# Side-chain choices in a minibinder against Peptidase M20

A proline, its rigid ring set between a valine and an alanine, stood out in a surface loop of the target, Peptidase M20 from unclassified candidate division NC10. The chain used here may represent a single domain of that protein.

Target sequence: MSRESYMTLLRTADPRIAELLDQGFEFVTNAFRSGQAPRGVPARDCDQMAARLRREGWEVELAPAYDERGKALPQMASLWRRPSA

Starting minibinder, 78 residues: MSEEIKSLMREYVEAWKRFMRDASARTMRAAFSAAAALNAAVRRAGISREELEKLLYQERDGNIVFDPEAVERLLDEN

Each round made one mutation in the parent, meaning the best binder up to that point. All structures were computed, so every effect on binding should be read as a prediction, not a measurement.

## 1. Leucine in place of Glu53

Leucine in place of Glu53, in the binder's third helix, was predicted to destabilize the complex. Neither parent nor variant could be placed reliably on the target, so no contact explained the cost of trading a carboxylate for a hydrocarbon. Glu53 stayed.

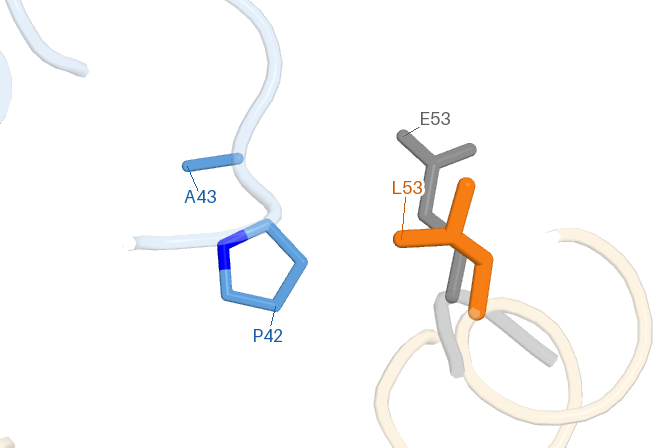
Leucine (orange) in place of Glu53 (gray), with target Pro42 and Ala43 (blue). In every panel, a dashed line is a polar contact in that particular model; the text follows the consensus of the predictions, so the two can differ.

## 2. Glutamine in place of Asn39

With glutamine in place of Asn39, in the second helix, the binder was predicted to bind about as tightly as before. The longer amide rested against target Gly40 and hydrogen-bonded to its backbone, while the parent's contacts remained uncertain. A plausible hydrogen bond was thus no guarantee of a gain, and the mutation was not kept.

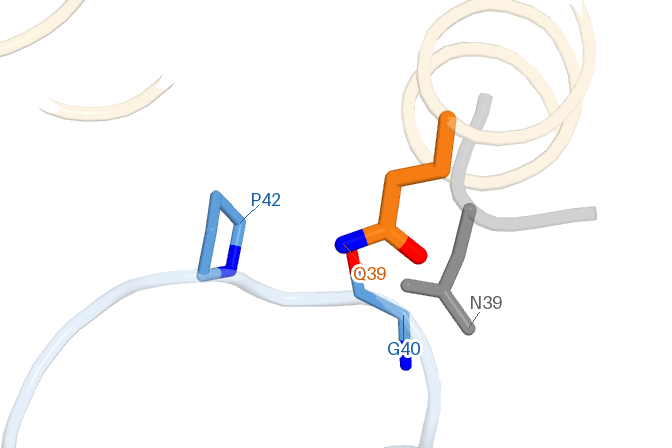
Glutamine in place of Asn39, with target Gly40 and Pro42.

## 3. Leucine in place of Arg21

Weaker binding was predicted for leucine in place of Arg21, in the binder's first helix. The mutation removed a positive charge, but with neither design settled on the target, the loss could not be traced to a partner. Arginine was retained.

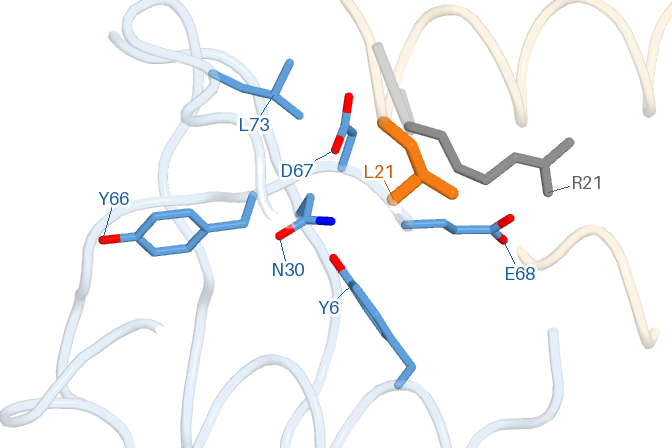
Leucine in place of Arg21, with the parent overlaid on the variant's pose and target residues including Tyr66, Asp67 and Glu68.

## 4. Lysine in place of Ala23

Lysine in place of Ala23 was predicted to destabilize the complex and was set aside. It put a long, positively charged side chain into the loop between the binder's first two helices. The interface was unresolved both before and after.

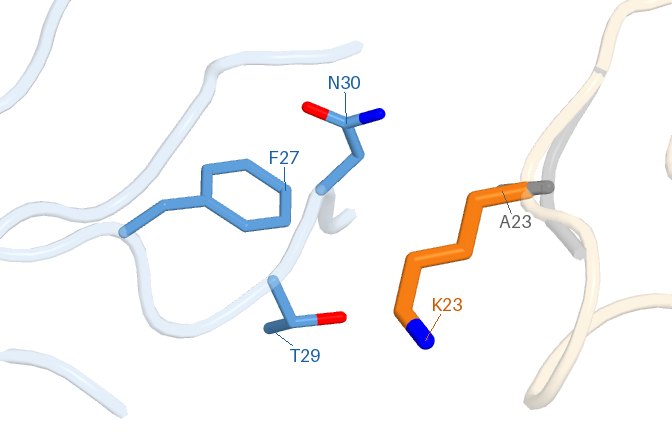
Lysine in place of Ala23, with the parent overlaid on the variant's pose beside target Phe27, Thr29 and Asn30.

## 5. Aspartate in place of Ala23

The binder with aspartate in place of Ala23 was also predicted to bind more weakly than the parent, and was dropped. No dependable contacts were available, but losses with both charges suggested that the sign of the charge was not the issue in this loop.

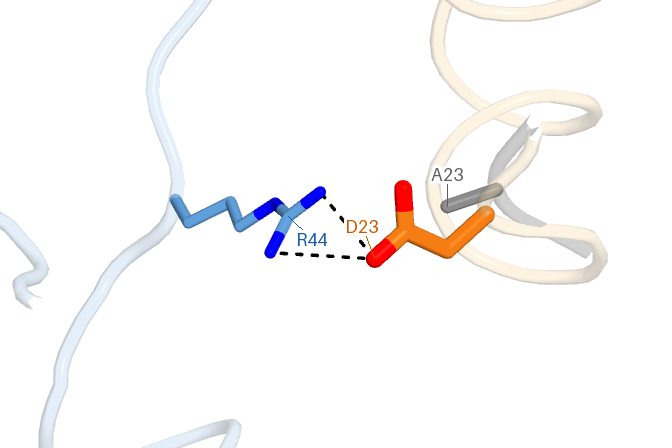
Aspartate in place of Ala23, with the parent overlaid on the variant's pose beside target Arg44.

## 6. Asparagine in place of Asp61

A less stable complex was predicted with asparagine in place of Asp61, a binder loop residue. The amide preserved the shape of aspartate while removing its charge, hinting that the charge mattered, although neither model was firm enough to show why. Asp61 remained.

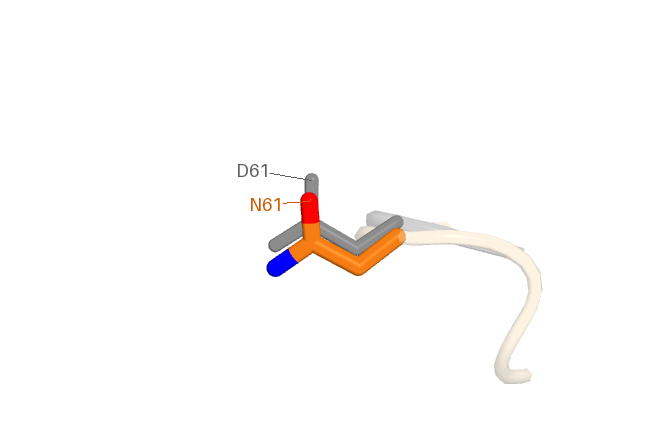
Asparagine in place of Asp61, with the parent overlaid on the variant's pose and no target residue close enough to draw.

## 7. Phenylalanine in place of Asn63

Phenylalanine in place of Asn63, in the binder's second strand, was predicted to weaken binding. A small polar group became a bulky aromatic ring, but the surroundings of both were too uncertain to explain the result. The parent was unchanged.

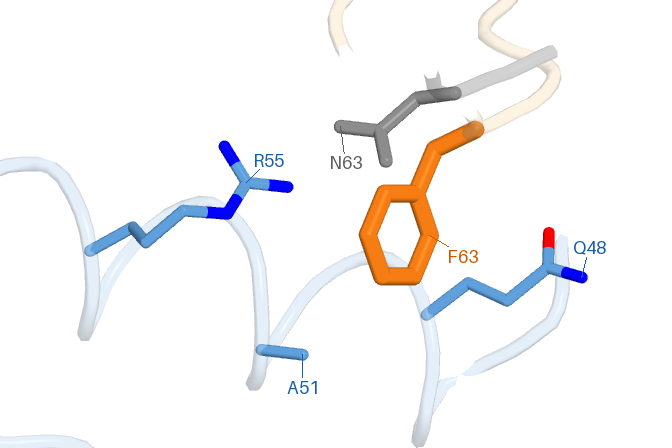
Phenylalanine in place of Asn63, with the parent overlaid on the variant's pose beside target Gln48, Ala51 and Arg55.

## 8. Leucine in place of Ala23

With leucine in place of Ala23, the binder was predicted to bind more weakly, so alanine stayed. Again the models offered no trustworthy contacts. Positive, negative and hydrophobic replacements had now all fallen short, which suggested that this loop position preferred a small side chain.

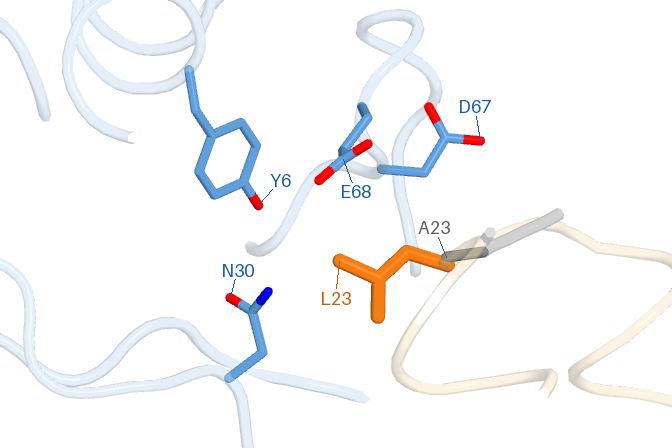
Leucine in place of Ala23, with the parent overlaid on the variant's pose beside target Tyr6, Asn30, Asp67 and Glu68.

## 9. Aspartate in place of Gly62

Aspartate in place of Gly62 was predicted to destabilize the complex and was discarded. Neither design had a well-defined interface. Glycine can adopt backbone angles that strain other residues, and the loop leading into the binder's second strand may have needed that freedom.

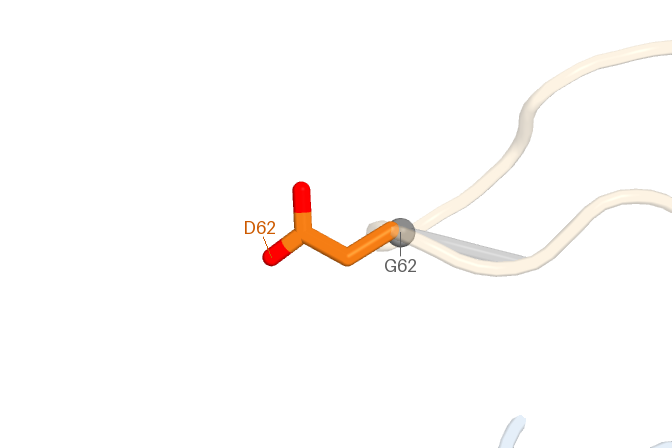
Aspartate in place of Gly62, with the parent overlaid on the variant's pose and no target residue near enough to show.

## 10. Phenylalanine in place of Ile64

The binder with phenylalanine in place of Ile64, in the second strand, was predicted to bind more tightly. Whereas the parent had no settled position, the variant docked with its new ring against target Arg44. An aromatic face can lie along arginine's aliphatic chain or flat guanidinium group, which may explain the gain. This variant became the parent.

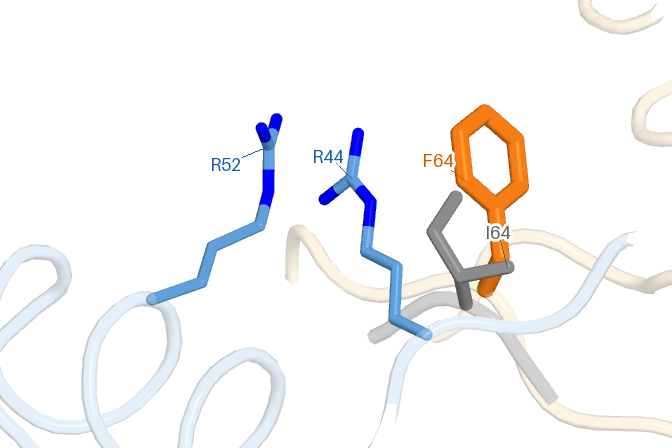
Phenylalanine in place of Ile64, with target Arg44 and Arg52.

## 11. Isoleucine in place of Asp22

Isoleucine in place of Asp22 was predicted to destabilize the complex severely. In the parent, this binder loop residue lay against target Arg69 and formed a salt bridge with it, despite the nearby negative charge of target Asp67. Isoleucine could not pair with arginine, and the variant no longer docked convincingly. The attraction probably outweighed the repulsion, and Asp22 was kept.

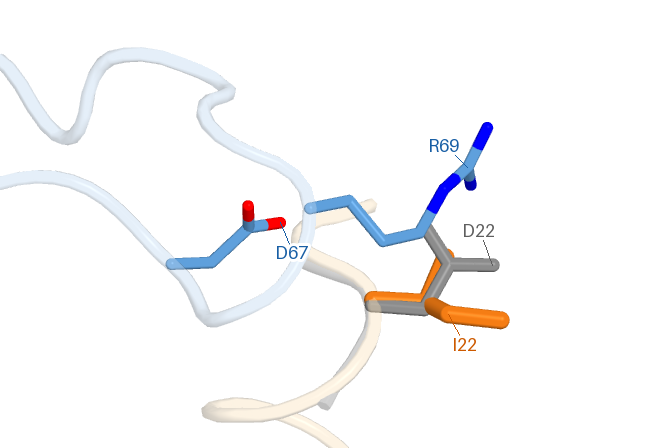
Isoleucine in place of Asp22, with the variant overlaid on the parent's pose beside target Asp67 and Arg69.

## 12. Isoleucine in place of Asn63

Much tighter binding was predicted for isoleucine in place of Asn63. The binder's asparagine had touched target Met49 and Leu53 and hydrogen-bonded to the Met49 backbone. Isoleucine gave up that bond, kept both neighbors and also reached target Arg52. Elsewhere, binder Asp61 lost its packing against target Arg81.

This face of the target helix offered largely nonpolar surface, which probably suited a hydrocarbon better than an amide. Shape seemed to matter too, since phenylalanine had fared poorly here, albeit in an earlier parent. Ile63 was carried forward alongside Phe64.

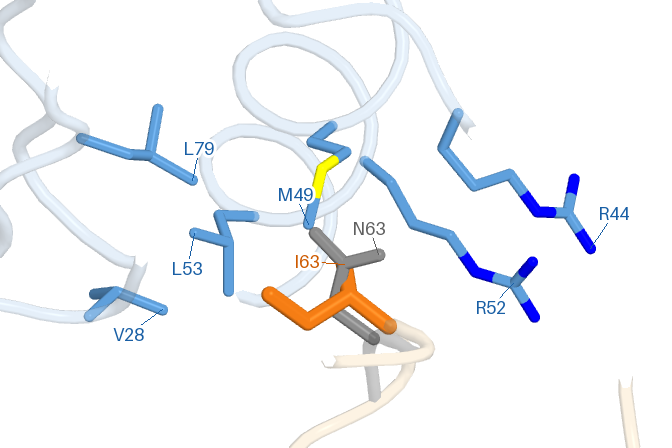
Isoleucine in place of Asn63, with target residues including Met49, Arg52 and Leu53.

## 13. Phenylalanine in place of Met20

With phenylalanine in place of Met20, in the first helix, the binder was predicted to bind far more weakly. Methionine had nestled against target Leu73 while its backbone hydrogen-bonded to that of target Glu68. The variant lost any reliable placement, perhaps because a rigid ring could not fit where the two backbones approached so closely. Met20 stayed.

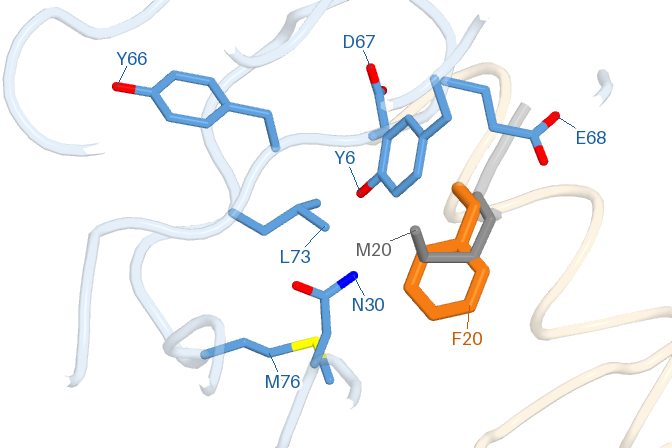
Phenylalanine in place of Met20, with target residues including Glu68, Leu73 and Met76.

## 14. Valine in place of Ile63

Valine in place of Ile63 was predicted to destabilize the complex greatly. Where isoleucine had spanned target Met49, Arg52 and Leu53, valine reached only Leu53. Farther away, binder Asp22 lost a salt bridge to target Lys71, and binder Glu53 lost its packing against target Pro42.

Both side chains are branched, nonpolar and well suited to strands, so the likely difference was reach. Removing one carbon apparently unsettled distant parts of the interface as well. The parent kept Ile63.

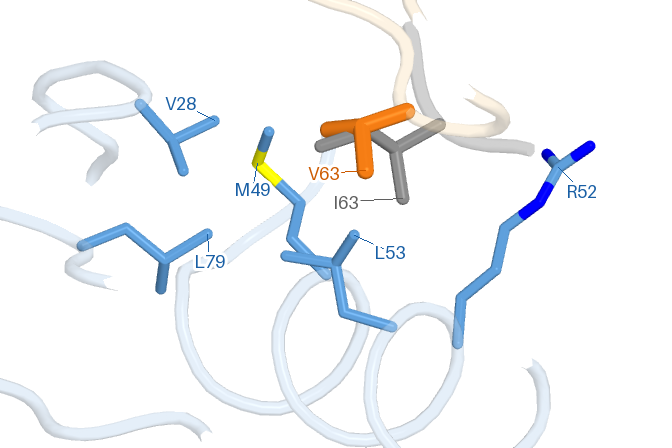
Valine in place of Ile63, with target Val28, Met49, Arg52, Leu53 and Leu79.

## 15. Isoleucine in place of Ala31

Isoleucine in place of Ala31, in the binder's second helix, was predicted to stabilize the complex. Alanine had made no consistent contact, and isoleucine only grazed target Pro38. About a helical turn to either side, however, binder Met28 now met target Phe32, and binder Ala35 met target Pro38. The benefit may therefore have come from better seating of the whole helix. The variant became the parent.

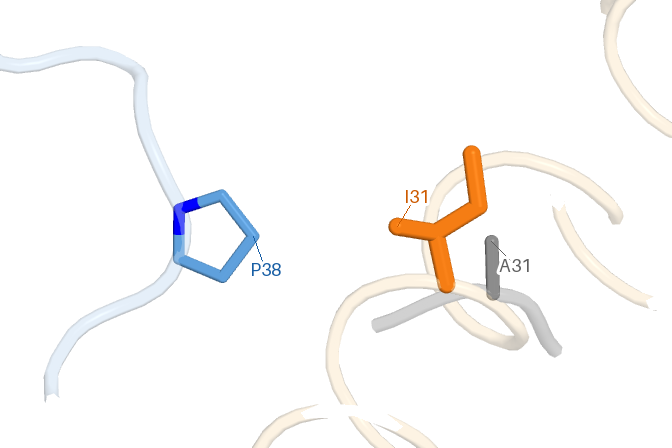
Isoleucine in place of Ala31, with target Pro38.

## 16. Lysine in place of Met20

Far weaker binding was predicted for lysine in place of Met20. The parent's methionine lay against target Glu68 and Leu73 and kept its backbone hydrogen bond to Glu68, whereas the variant could not be positioned with confidence. A nearby acid was evidently not enough to accommodate lysine. Together with the phenylalanine result, this suggested a need for both flexibility and nonpolar character, and methionine was retained.

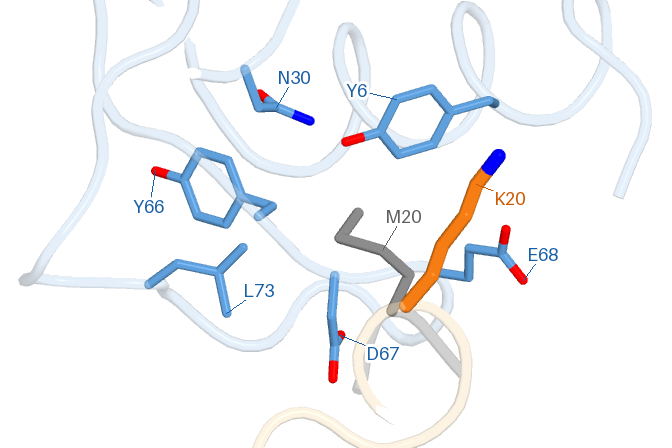
Lysine in place of Met20, with the variant overlaid on the parent's pose and target residues including Asp67, Glu68 and Leu73.

## 17. Phenylalanine in place of Leu56

The binder with phenylalanine in place of Leu56, in the third helix, was predicted to bind more weakly. Leucine had just brushed target Val41, and the larger ring found no lasting contact. So small a change in contacts did not fully explain the loss. The mutation was left out.

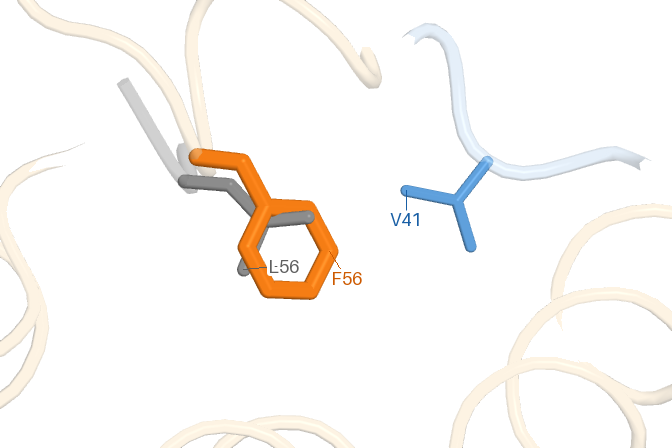
Phenylalanine in place of Leu56, with target Val41.

## The final design and the target's preferences

The best design came from round 15 and carried Ile31, Ile63 and Phe64. It had a confidently modeled interface and was predicted to bind far more tightly than the starting binder.

Final sequence: MSEEIKSLMREYVEAWKRFMRDASARTMRAIFSAAAALNAAVRRAGISREELEKLLYQERDGIFVFDPEAVERLLDEN

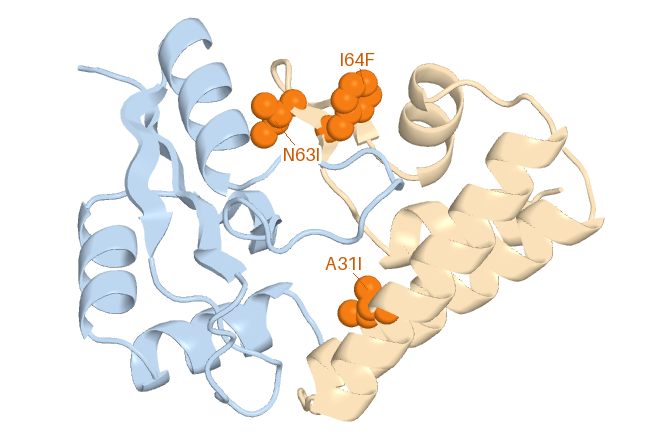
The whole final complex, with the target in pale blue, the binder in pale orange and side chains that differ from the start as orange spheres.

The predictions most clearly favored nonpolar side chains of a particular shape: isoleucine at binder position 63, against target Met49, Arg52 and Leu53, and flexible methionine at 20, against target Glu68 and Leu73. They also strongly favored aspartate at binder position 22, paired with target Arg69 and Lys71. Phenylalanine at 64 and isoleucine at 31 brought smaller predicted gains, although neither was among the main contacts of the final model.

Other preferences found possible explanations in that model. Binder Glu53 and Asp61 formed salt bridges with target Arg44 and Arg81, respectively. The small binder residues Ala23 and Gly62 made hydrogen bonds through their backbones, the former to target Asp67 and Lys71 and the latter to target Arg52.

Further contacts went untested by mutation. Binder Trp16 lay against target Phe32 and Met76, binder Phe19 against target Leu73, and binder Phe32 against target Pro38. Binder Arg49, Leu52 and Tyr57 gathered around the target's loop proline, Pro42.

Overall, the predictions favored closely fitted hydrophobic groups, acids facing the target's basic residues, and small residues where the backbone made the contact. They argued against a ring or a positive charge at binder position 20, a shorter, polar or aromatic side chain at 63, added bulk at 23, 56 or 62, and removal of the charge at 21, 22, 53 or 61.